# An antibody Fv against Bacillus cereus 3-dehydroquinate dehydratase

The Fv covered a patch of helix ends and loops on Bacillus cereus 3-dehydroquinate dehydratase, reaching to the target's C terminus. This surface mixed charged side chains, small residues and exposed backbone. All structures and binding effects described here were computed, and none was measured.

Target sequence: MKKVLLVNGPNLNRLGVREVNVYGKGTLATLEADMKQEAETMGVELECFQSNHEGAIIDRIHEAEDIYEGIILNPGAFTHYSYAIRDAIASISIPVIEVHISNIHQRESFRHESVTAAVCAGQIVGFGFYGYKLALFALMEKLREA

Starting Fv: VH: QVQLQESGPGLVKPSETLSLTCTVSGFSFTNNWFHWVRQAPGKGLEWLGVINYVGYVYYNTPFTSRLTISVDTSKNQFSLKLSSVTAADTAVYYCARSLAKPFYHWGQGTLVTVSS VL: EIVLTQSPDFQSVTPKEKVTITCRASQSVSSYLHWYQQKPDQSPKLLIKHADELQSGIPSRFSGSGSGTDFTLTINSLEAEDAATYYCQQTQKRPYTFGQGTKLEIK

The predicted pose of the binder on its target:
């Protein structure tokens, strides 16, 4: 059975409370439950992790190399400036798909660049929580096609 | 089509440096890891080390003092240098590509003989 | 270092017979165990990935099973072209290691 790690970065534990007009009313718990259910229908074991701490995300990415076949990552604001997370992704032998709930290109100009996307297998933006399911399908297809 | 091809001298004198290049075509370097594996005549496979497209490198422990693996993405190449060779380093040397662990593609291999 | 021990080292087999090759790891490698076929004077070719996943383009007579420390490669109805040396490989932990190989010959 393939194992996949879902990582949500800073402030994503506040989904359903802040910026509902941008991120919707769904919570992190709802997202994780829906994603685990979707993974189960695909025969995939999905584990979830969220942290507001850059170092914790980096350590988890390093550990994931030996446990999982791939990572779905929403780095939150770290997307735009964390070269440390970029380097963590580049150093591991499993693919990472970057996801964002909103279309970051329709938001403030400082959100338009991703320092992490260039070392990821792909990037999905602007599909809400459904973007996470799209990332899971894309990851599974990439692993099958390899 | 994905292709890997080893090139370099087939004969190296003892105590000198063995130098090989692997030329890669047919896929994106992103998320791919490139390995060197060798096989002494009549023997099994021995993993030497790995590099990715940004230059992250891991070596097998016995080779850490003698082995250098490097990458040149502008030429779609990665290289191996093994210093202070002996007859024990005579082998067929393969380059290989992995994604998420399995080694999906292998070069044809090149025989390197260490002899005076 | 994780040592992989294959059994048997060598087997002479009649076409159409079932062949079983085992690989035992010195510690758990979870499902990070892959099988390669190497024909004489050729490079290795990936057959089975992650213990039981058949690689694209490989005939369905090949299958893999196991997890943890004990793994099996099965060839259900051996064909003459299957004469080769077979290697298991673990990628759970660097340094990556291979089994010593199992050579199959056709009677």
């Amino acid at each position: 059975m393939k194992k996949v790690l879902l990582v949500n970065g800073p402030n994503l534990n506040r989904l359903g409370v802040r910026e509902v007009n941008v991120y919707g009313k769904g919570t992190l718990a709802t997202l994780e439950a829906d994603m685990k259910q979707e993974a189960e229908t695909m025969g995939v074991e999905l584990e979830c992790f969220q942290s507001n701490h850059e170092g914790a995300i980096i350590d988890r990415i390093h550990e994931a190399e030996d446990i999982y076949e791939g990572i779905i990552l929403n780095p939150g604001a770290f997307t735009h400036y964390s070269y440390a997370i970029r380097d963590a992704i580049a150093s591991i032998s499993i693919p990472v798909i970057e996801v964002h709930i909103s279309n970051i290109h329709q938001r403030e100009s400082f959100r338009h660049e991703s320092v992490t996307a260039a070392v990821c297998a792909g990037q999905i933006v602007g599909f809400g929580f459904y973007g996470y399911k799209l990332a899971l399908f894309a990851l599974m297809e990439k692993l099958r096609e390899a | 089509q994905v292709q890997l091809q080893e090139s370099g001298p087939g004969l190296v004198k003892p105590s000198e440096t063995l130098s090989l290049t692997c030329t890669v075509s047919g896929f994106s370097f992103t998320n791919n890891w490139f390995h060197w594996v060798r096989q002494a005549p009549g023997k099994g496979l021995e993993w030497l080390g790995v590099i990715n497209y940004v230059g992250y490198v891991y070596y097998n422990t016995p080779f850490t003092s003698r082995l250098t693996i490097s990458v040149d993405t502008s030429k779609n190449q990665f290289s191996l240098k093994l210093s202070s060779v002996t007859a024990a380093d005579t082998a067929v040397y393969y380059c290989a590509r992995s994604l998420a662990k399995p080694f999906y593609h292998w070069g044809q291999g090149t025989l390197v003989t260490v002899s005076s | 270092e994780i040592v992989l021990t294959q059994s048997p080292d060598f087997q002479s087999v009649t076409p159409k017979e079932k062949v079983t090759i085992t690989c035992r790891a010195s510690q758990s490698v979870s499902s990070y165990l892959h099988w390669y076929q190497q024909k004489p004077d050729q490079s290795p070719k990936l057959l089975i990935k992650h213990a039981d996943e058949l690689q694209s383009g490989i005939p369905s007579r090949f299958s893999g099973s196991g997890s943890g420390t004990d793994f099996t490669l099965t060839i259900n109805s051996l064909e003459a072209e299957d004469a080769a040396t077979y290697y298991c490989q673990q990628t759970q932990k660097r340094p990556y290691t291979f089994g010593q190989g199992t050579k199959l010959e056709i009677k």

Binder residues carry the prefix H: (heavy chain) or L: (light chain), target residues have none, and numbering is sequential along each chain. Each mutant was made from the running best and compared with it, and its mutations were kept only where stated.

## CDR-H3, CDR-H2 and the neighboring light-chain loops

The first mutant was H:Pro102→Ile + H:Tyr104→Arg + L:Gln92→Asn. The proline had no lasting contact, the tyrosine lay against Ala146, and the glutamine hydrogen-bonded to the Asp66 backbone. The set was predicted to improve binding greatly and became the running best. H:Ile102 now rested on Ala146, H:Arg104 bonded to the Glu145 backbone, and L:Lys49 reached the backbone of Arg144 and Ala146, although bonds to Asp66, Ile67, Ile92 and Ser93 were lost. A better fit around the C terminus may explain the gain, but no mutation was isolated.

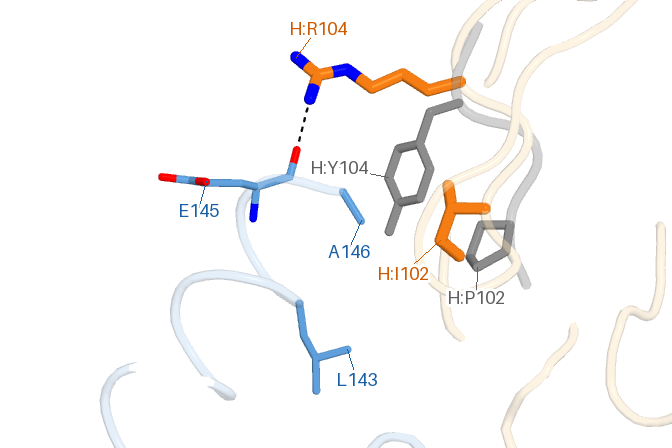
H:Tyr104→Arg and H:Pro102→Ile beside Leu143, Glu145 and Ala146, with old side chains gray, new ones orange and target residues blue. Dashes in these pictures mark polar contacts in a single prediction; the discussion ignores those that don't recur across predictions.

H:Tyr56→Thr replaced a tyrosine that covered Ala90 and Ser91 and hydrogen-bonded to the Asp87 backbone. The calculation disfavored it. Threonine bonded to the Ala90 backbone instead, and was probably too short to supply the ring's packing and reach.

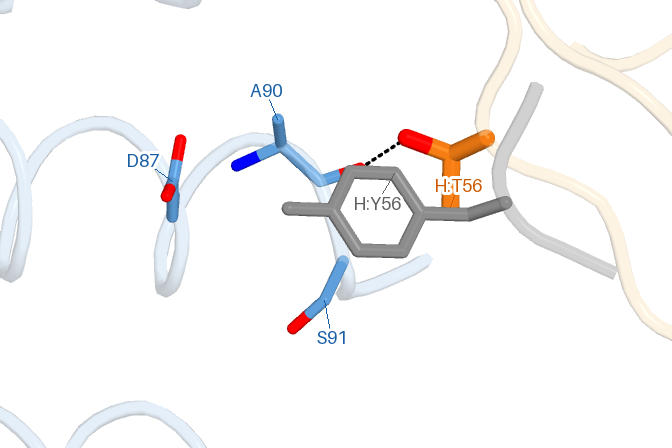
H:Tyr56→Thr beside Asp87, Ala90 and Ser91.

In H:Phe34→Leu + H:Leu99→Val + L:Tyr96→Gln, the original phenylalanine had no stable contact, while the leucine grazed Ala146 and the tyrosine grazed Ser93. This mutant was a poorer predicted binder. H:Val99 settled against Ala146, and neither other new residue engaged the target. The contacts did not explain the decline.

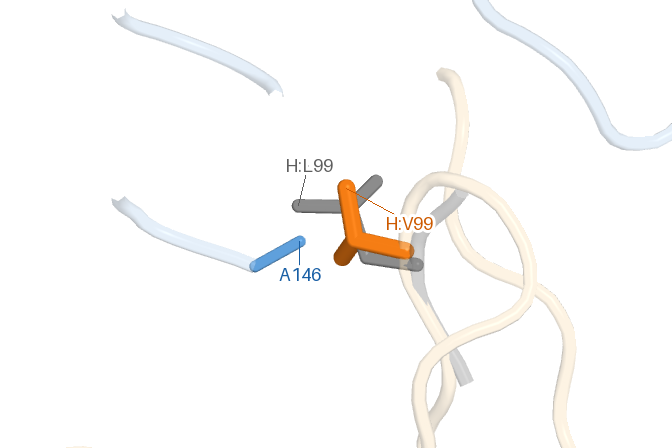
H:Leu99→Val beside Ala146.

H:Phe34→Leu + H:Leu99→Val + L:Tyr32→Phe repeated the heavy-chain pair and altered a tyrosine that leaned on Glu69 and bonded to the backbone of Tyr68 and Glu69. It came out ahead in the prediction and became the running best. L:Phe32 packed against Tyr68 and Glu69, and H:Val99 again met Ala146. The contrast with the preceding mutant arose in the light chain, from removing the hydroxyl at L:32, keeping L:Tyr96, or both.

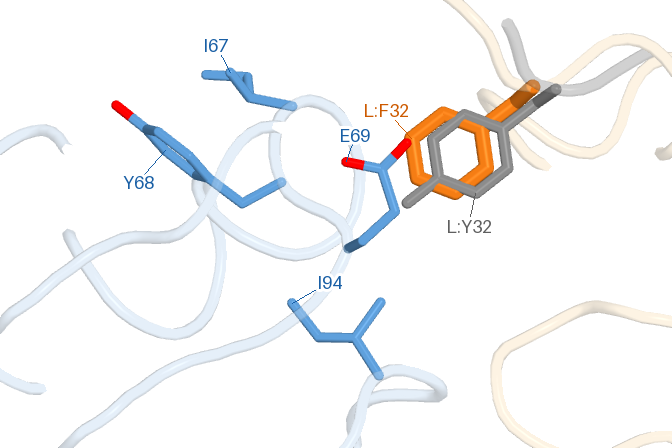
L:Tyr32→Phe among Ile67, Tyr68, Glu69 and Ile94.

## The light-chain edge and adjoining heavy-chain positions

H:Ile102→Tyr + L:Glu53→Asp + L:Asn92→Tyr changed residues that, respectively, touched Ala146, formed a salt bridge with Lys2, and brushed Glu65 and Asp66. Predicted binding was greatly impaired. H:Tyr102 bonded to the Leu143 backbone, L:Tyr92 lay on Asp66, and L:Asp53 kept the bridge but sat near the similarly charged Glu69. The Fv shifted, and H:Tyr56 and H:Tyr58 lost their hydrogen bonds. Repulsion and added bulk were both plausible causes.

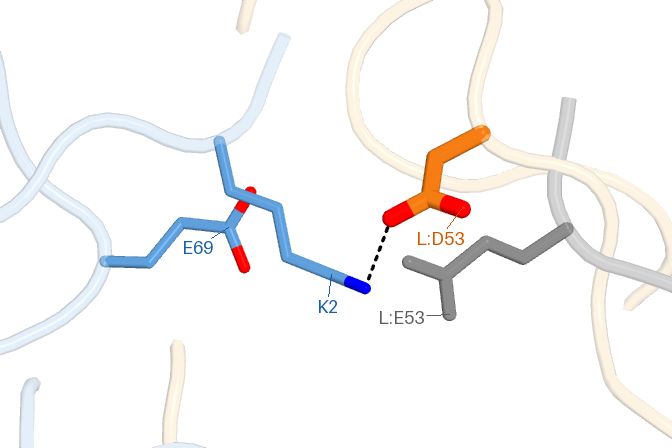
L:Glu53→Asp near Lys2 and Glu69.

H:Asn31→Gly + H:Ile102→Leu + L:Asn92→Ser revisited two of those positions and removed a side chain that touched Ala121. The prediction was essentially unchanged. Glycine lost that contact, leucine stayed on Ala146, and serine bonded to the Asp66 backbone. These substitutions were either tolerated or offset one another.

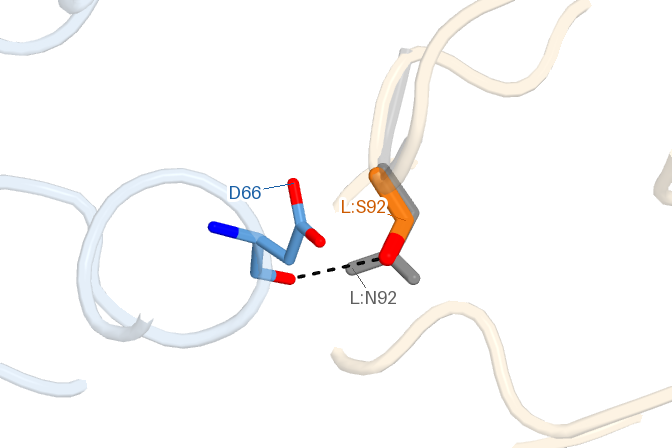
L:Asn92→Ser beside Asp66.

Before H:Ala100→Leu + L:His50→Trp + L:Arg94→His, the alanine touched Pro95, the histidine touched Lys2, and the arginine formed a salt bridge with Glu65 and a hydrogen bond with Ser93. The mutant was expected to be a much weaker binder. H:Leu100 extended to Lys142, Leu143 and Ala146, and L:Trp50 to Glu69 and Leu143, but L:His94 hardly reached Glu65 and H:Tyr56 lost its hold on Asp87 and Ala90. The missing salt bridge, or crowding around Leu143, may have outweighed the added packing.

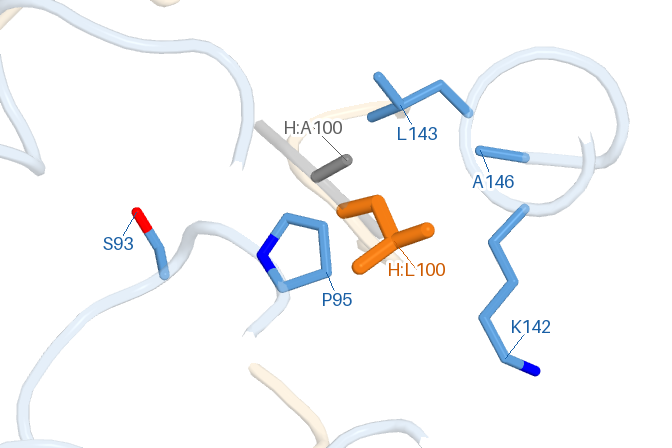
H:Ala100→Leu among Ser93, Pro95, Lys142, Leu143 and Ala146.

L:Phe32→Tyr returned a hydroxyl to the ring lying against Tyr68 and Glu69. It came out behind in the prediction. The backbone hydrogen bonds reappeared, but packing on Tyr68 and the bond from L:Ser31 to Glu69 were lost. This single change isolated a preference for phenylalanine, perhaps because the hydroxyl's bonds did not repay the cost of shedding water and disturbing its neighbors.

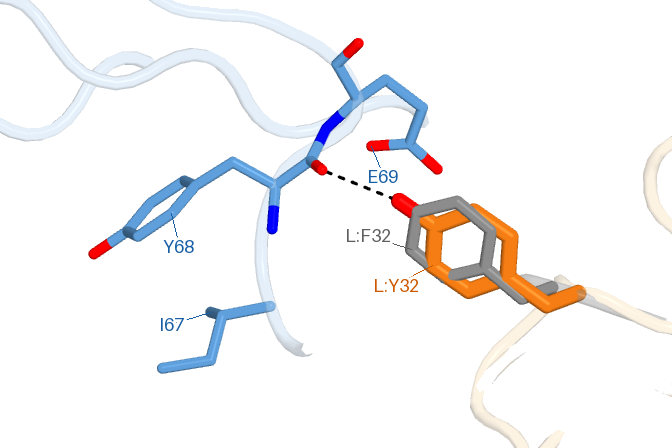
L:Phe32→Tyr beside Ile67, Tyr68 and Glu69.

H:Asn31→Gly + L:Phe32→Tyr + L:Asn92→Gln altered the same ring, along with the contact on Ala121 and the faint ones with Glu65 and Asp66. It was disfavored by the calculation. L:Tyr32 bonded to the backbone from Ile67 to Glu69 and L:Gln92 to that of Asp66, while H:Gly31 had no lasting contact and H:Ile102 left Ala146. The tyrosine probably contributed again, despite its hydrogen bonds.

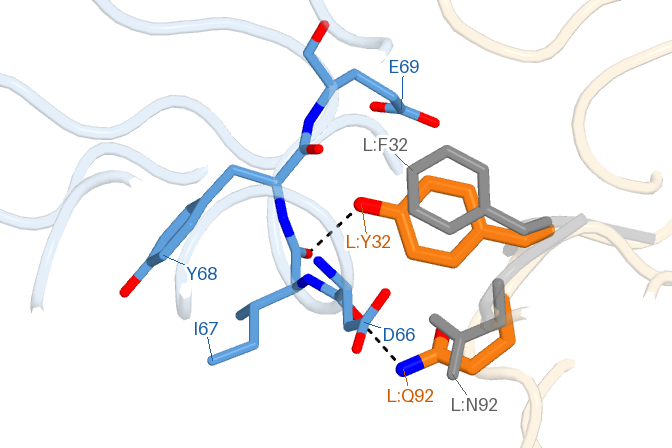
L:Phe32→Tyr and L:Asn92→Gln along Asp66, Ile67, Tyr68 and Glu69.

## CDR-H1 and the CDR3 loops

H:Val99→Leu + H:Arg104→Tyr + L:Gln55→Leu changed the valine on Ala146, the arginine bonded to the Glu145 backbone, and a glutamine skimming Ala146. The combination was predicted to impair binding. H:Leu99 met Lys142, H:Tyr104 bonded to the Leu143 backbone, and both it and L:Leu55 lay on Glu145, while H:Ile102 lost Ala146. Removing a positive charge near the acidic C terminus may have been costly.

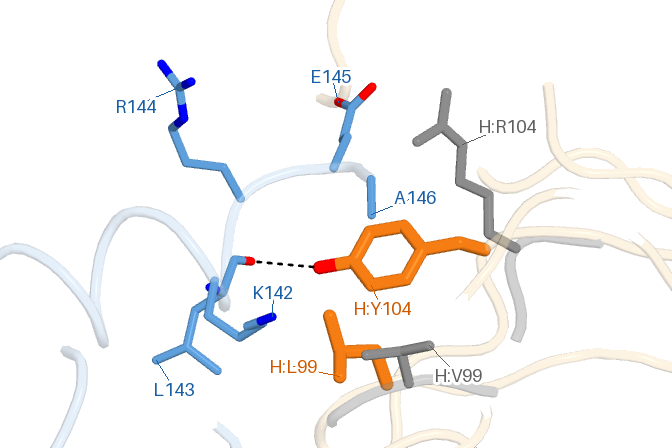
H:Arg104→Tyr and H:Val99→Leu beside the stretch from Lys142 to Ala146.

H:Trp33→Arg + H:Val99→Leu + H:Arg104→Glu replaced the same valine and arginine, plus a tryptophan spanning Ser91, Ile92 and Ser93. This was a far poorer predicted binder. It could not be placed reliably on the target, so no new contacts could be assigned. Loss of the broad ring and a negative charge near Glu145 were possible causes.

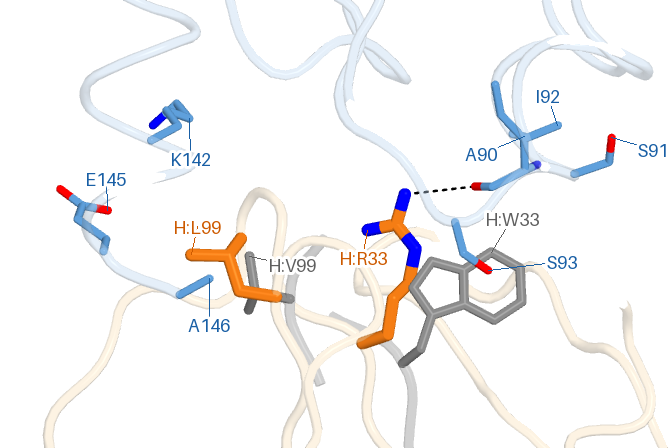
H:Trp33→Arg and H:Val99→Leu with Ala90 to Ser93, Lys142, Glu145 and Ala146.

In L:Asn92→Lys + L:Lys93→Ala + L:Tyr96→Ser, the original lysine rested on Asp66, whereas the asparagine only brushed Glu65 and Asp66 and the tyrosine Ser93. The mutant came out about level in the prediction. L:Lys92 and L:Ala93 made only glancing contacts, and L:Ser96 had no steady partner. These side chains apparently contributed little overall.

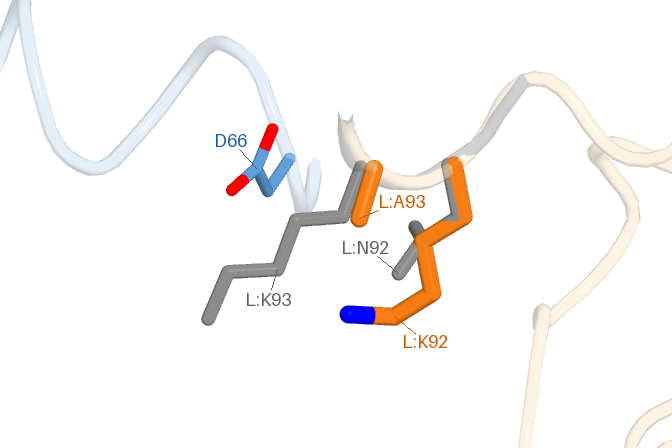
L:Asn92→Lys and L:Lys93→Ala beside Asp66.

H:Ala100→Phe enlarged a residue that touched only Pro95. The calculation favored it, and it became the running best. The ring kept Pro95 and reached Ala121, Lys142 and Ala146, although H:Asn31 lost Ala121 and L:Arg94 lost Ser93. It probably filled space lined by nonpolar groups, including the lysine's hydrocarbon stem. Leucine had reached similar residues earlier, so that mutant's decline may have reflected leucine's shape or the accompanying mutations.

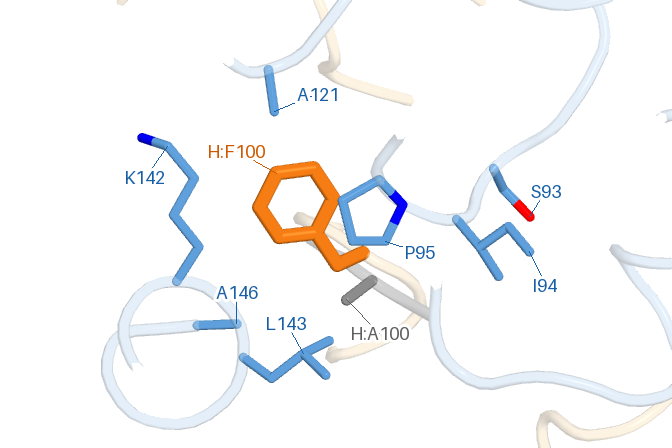
H:Ala100→Phe among Pro95, Ala121, Lys142 and Ala146.

H:Trp33→Ser + H:Ile102→Val + L:Tyr96→Asn shortened the tryptophan over Ser91 to Ser93, the isoleucine on Ala146 and the tyrosine grazing Ser93. Much weaker binding was predicted. Valine retained Ala146, but the other new residues did not engage the target, and H:Asn52 and H:Tyr56 lost their bonds to its backbone. The tryptophan may have helped position CDR-H2, although it was never changed alone.

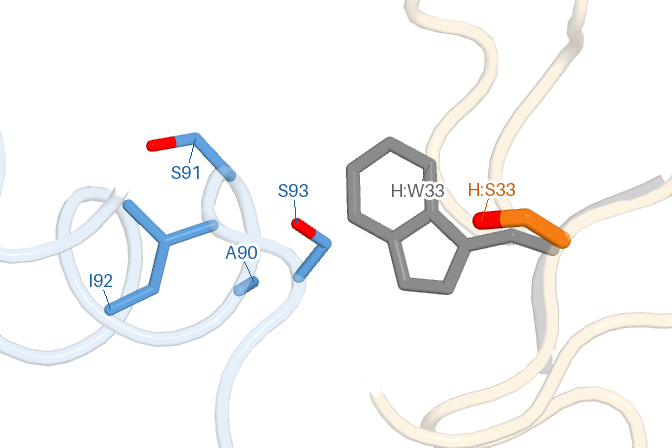
H:Trp33→Ser beside Ala90, Ser91, Ile92 and Ser93.

## The whole interface

The best design overall carried H:Phe34→Leu + H:Leu99→Val + H:Ala100→Phe + H:Pro102→Ile + H:Tyr104→Arg + L:Tyr32→Phe + L:Gln92→Asn. It was a far better predicted binder than the starting Fv, and its interface was modelled with confidence.

Final Fv: VH: QVQLQESGPGLVKPSETLSLTCTVSGFSFTNNWLHWVRQAPGKGLEWLGVINYVGYVYYNTPFTSRLTISVDTSKNQFSLKLSSVTAADTAVYYCARSVFKIFRHWGQGTLVTVSS VL: EIVLTQSPDFQSVTPKEKVTITCRASQSVSSFLHWYQQKPDQSPKLLIKHADELQSGIPSRFSGSGSGTDFTLTINSLEAEDAATYYCQQTNKRPYTFGQGTKLEIK

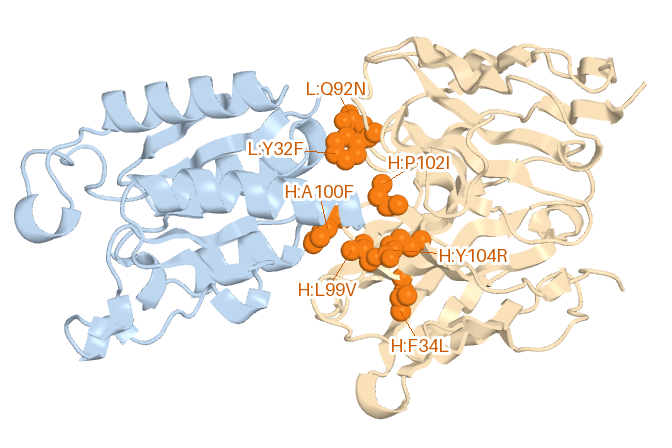
The final complex, with the target pale blue, the binder pale orange and side chains that differ from the start as orange spheres.

The predictions favored aromatic side chains across this surface. Single mutations supported phenylalanine over alanine at H:100, between Pro95 and the C terminus; tyrosine over threonine at H:56, across Asp87, Ala90 and Ser91; and phenylalanine over tyrosine at L:32, against Tyr68 and Glu69. Combined mutations suggested, less firmly, tryptophan at H:33, an aliphatic residue at H:102, arginine at H:104 and L:94 facing Glu145 and Glu65, and glutamate at L:53 opposite Lys2.

The calculation disfavored mutants that removed H:Trp33, replaced either arginine, brought an acid close to Glu69, or introduced several bulky residues at once. Additional hydrogen bonds or packing did not reliably improve predicted binding when established contacts were lost in exchange.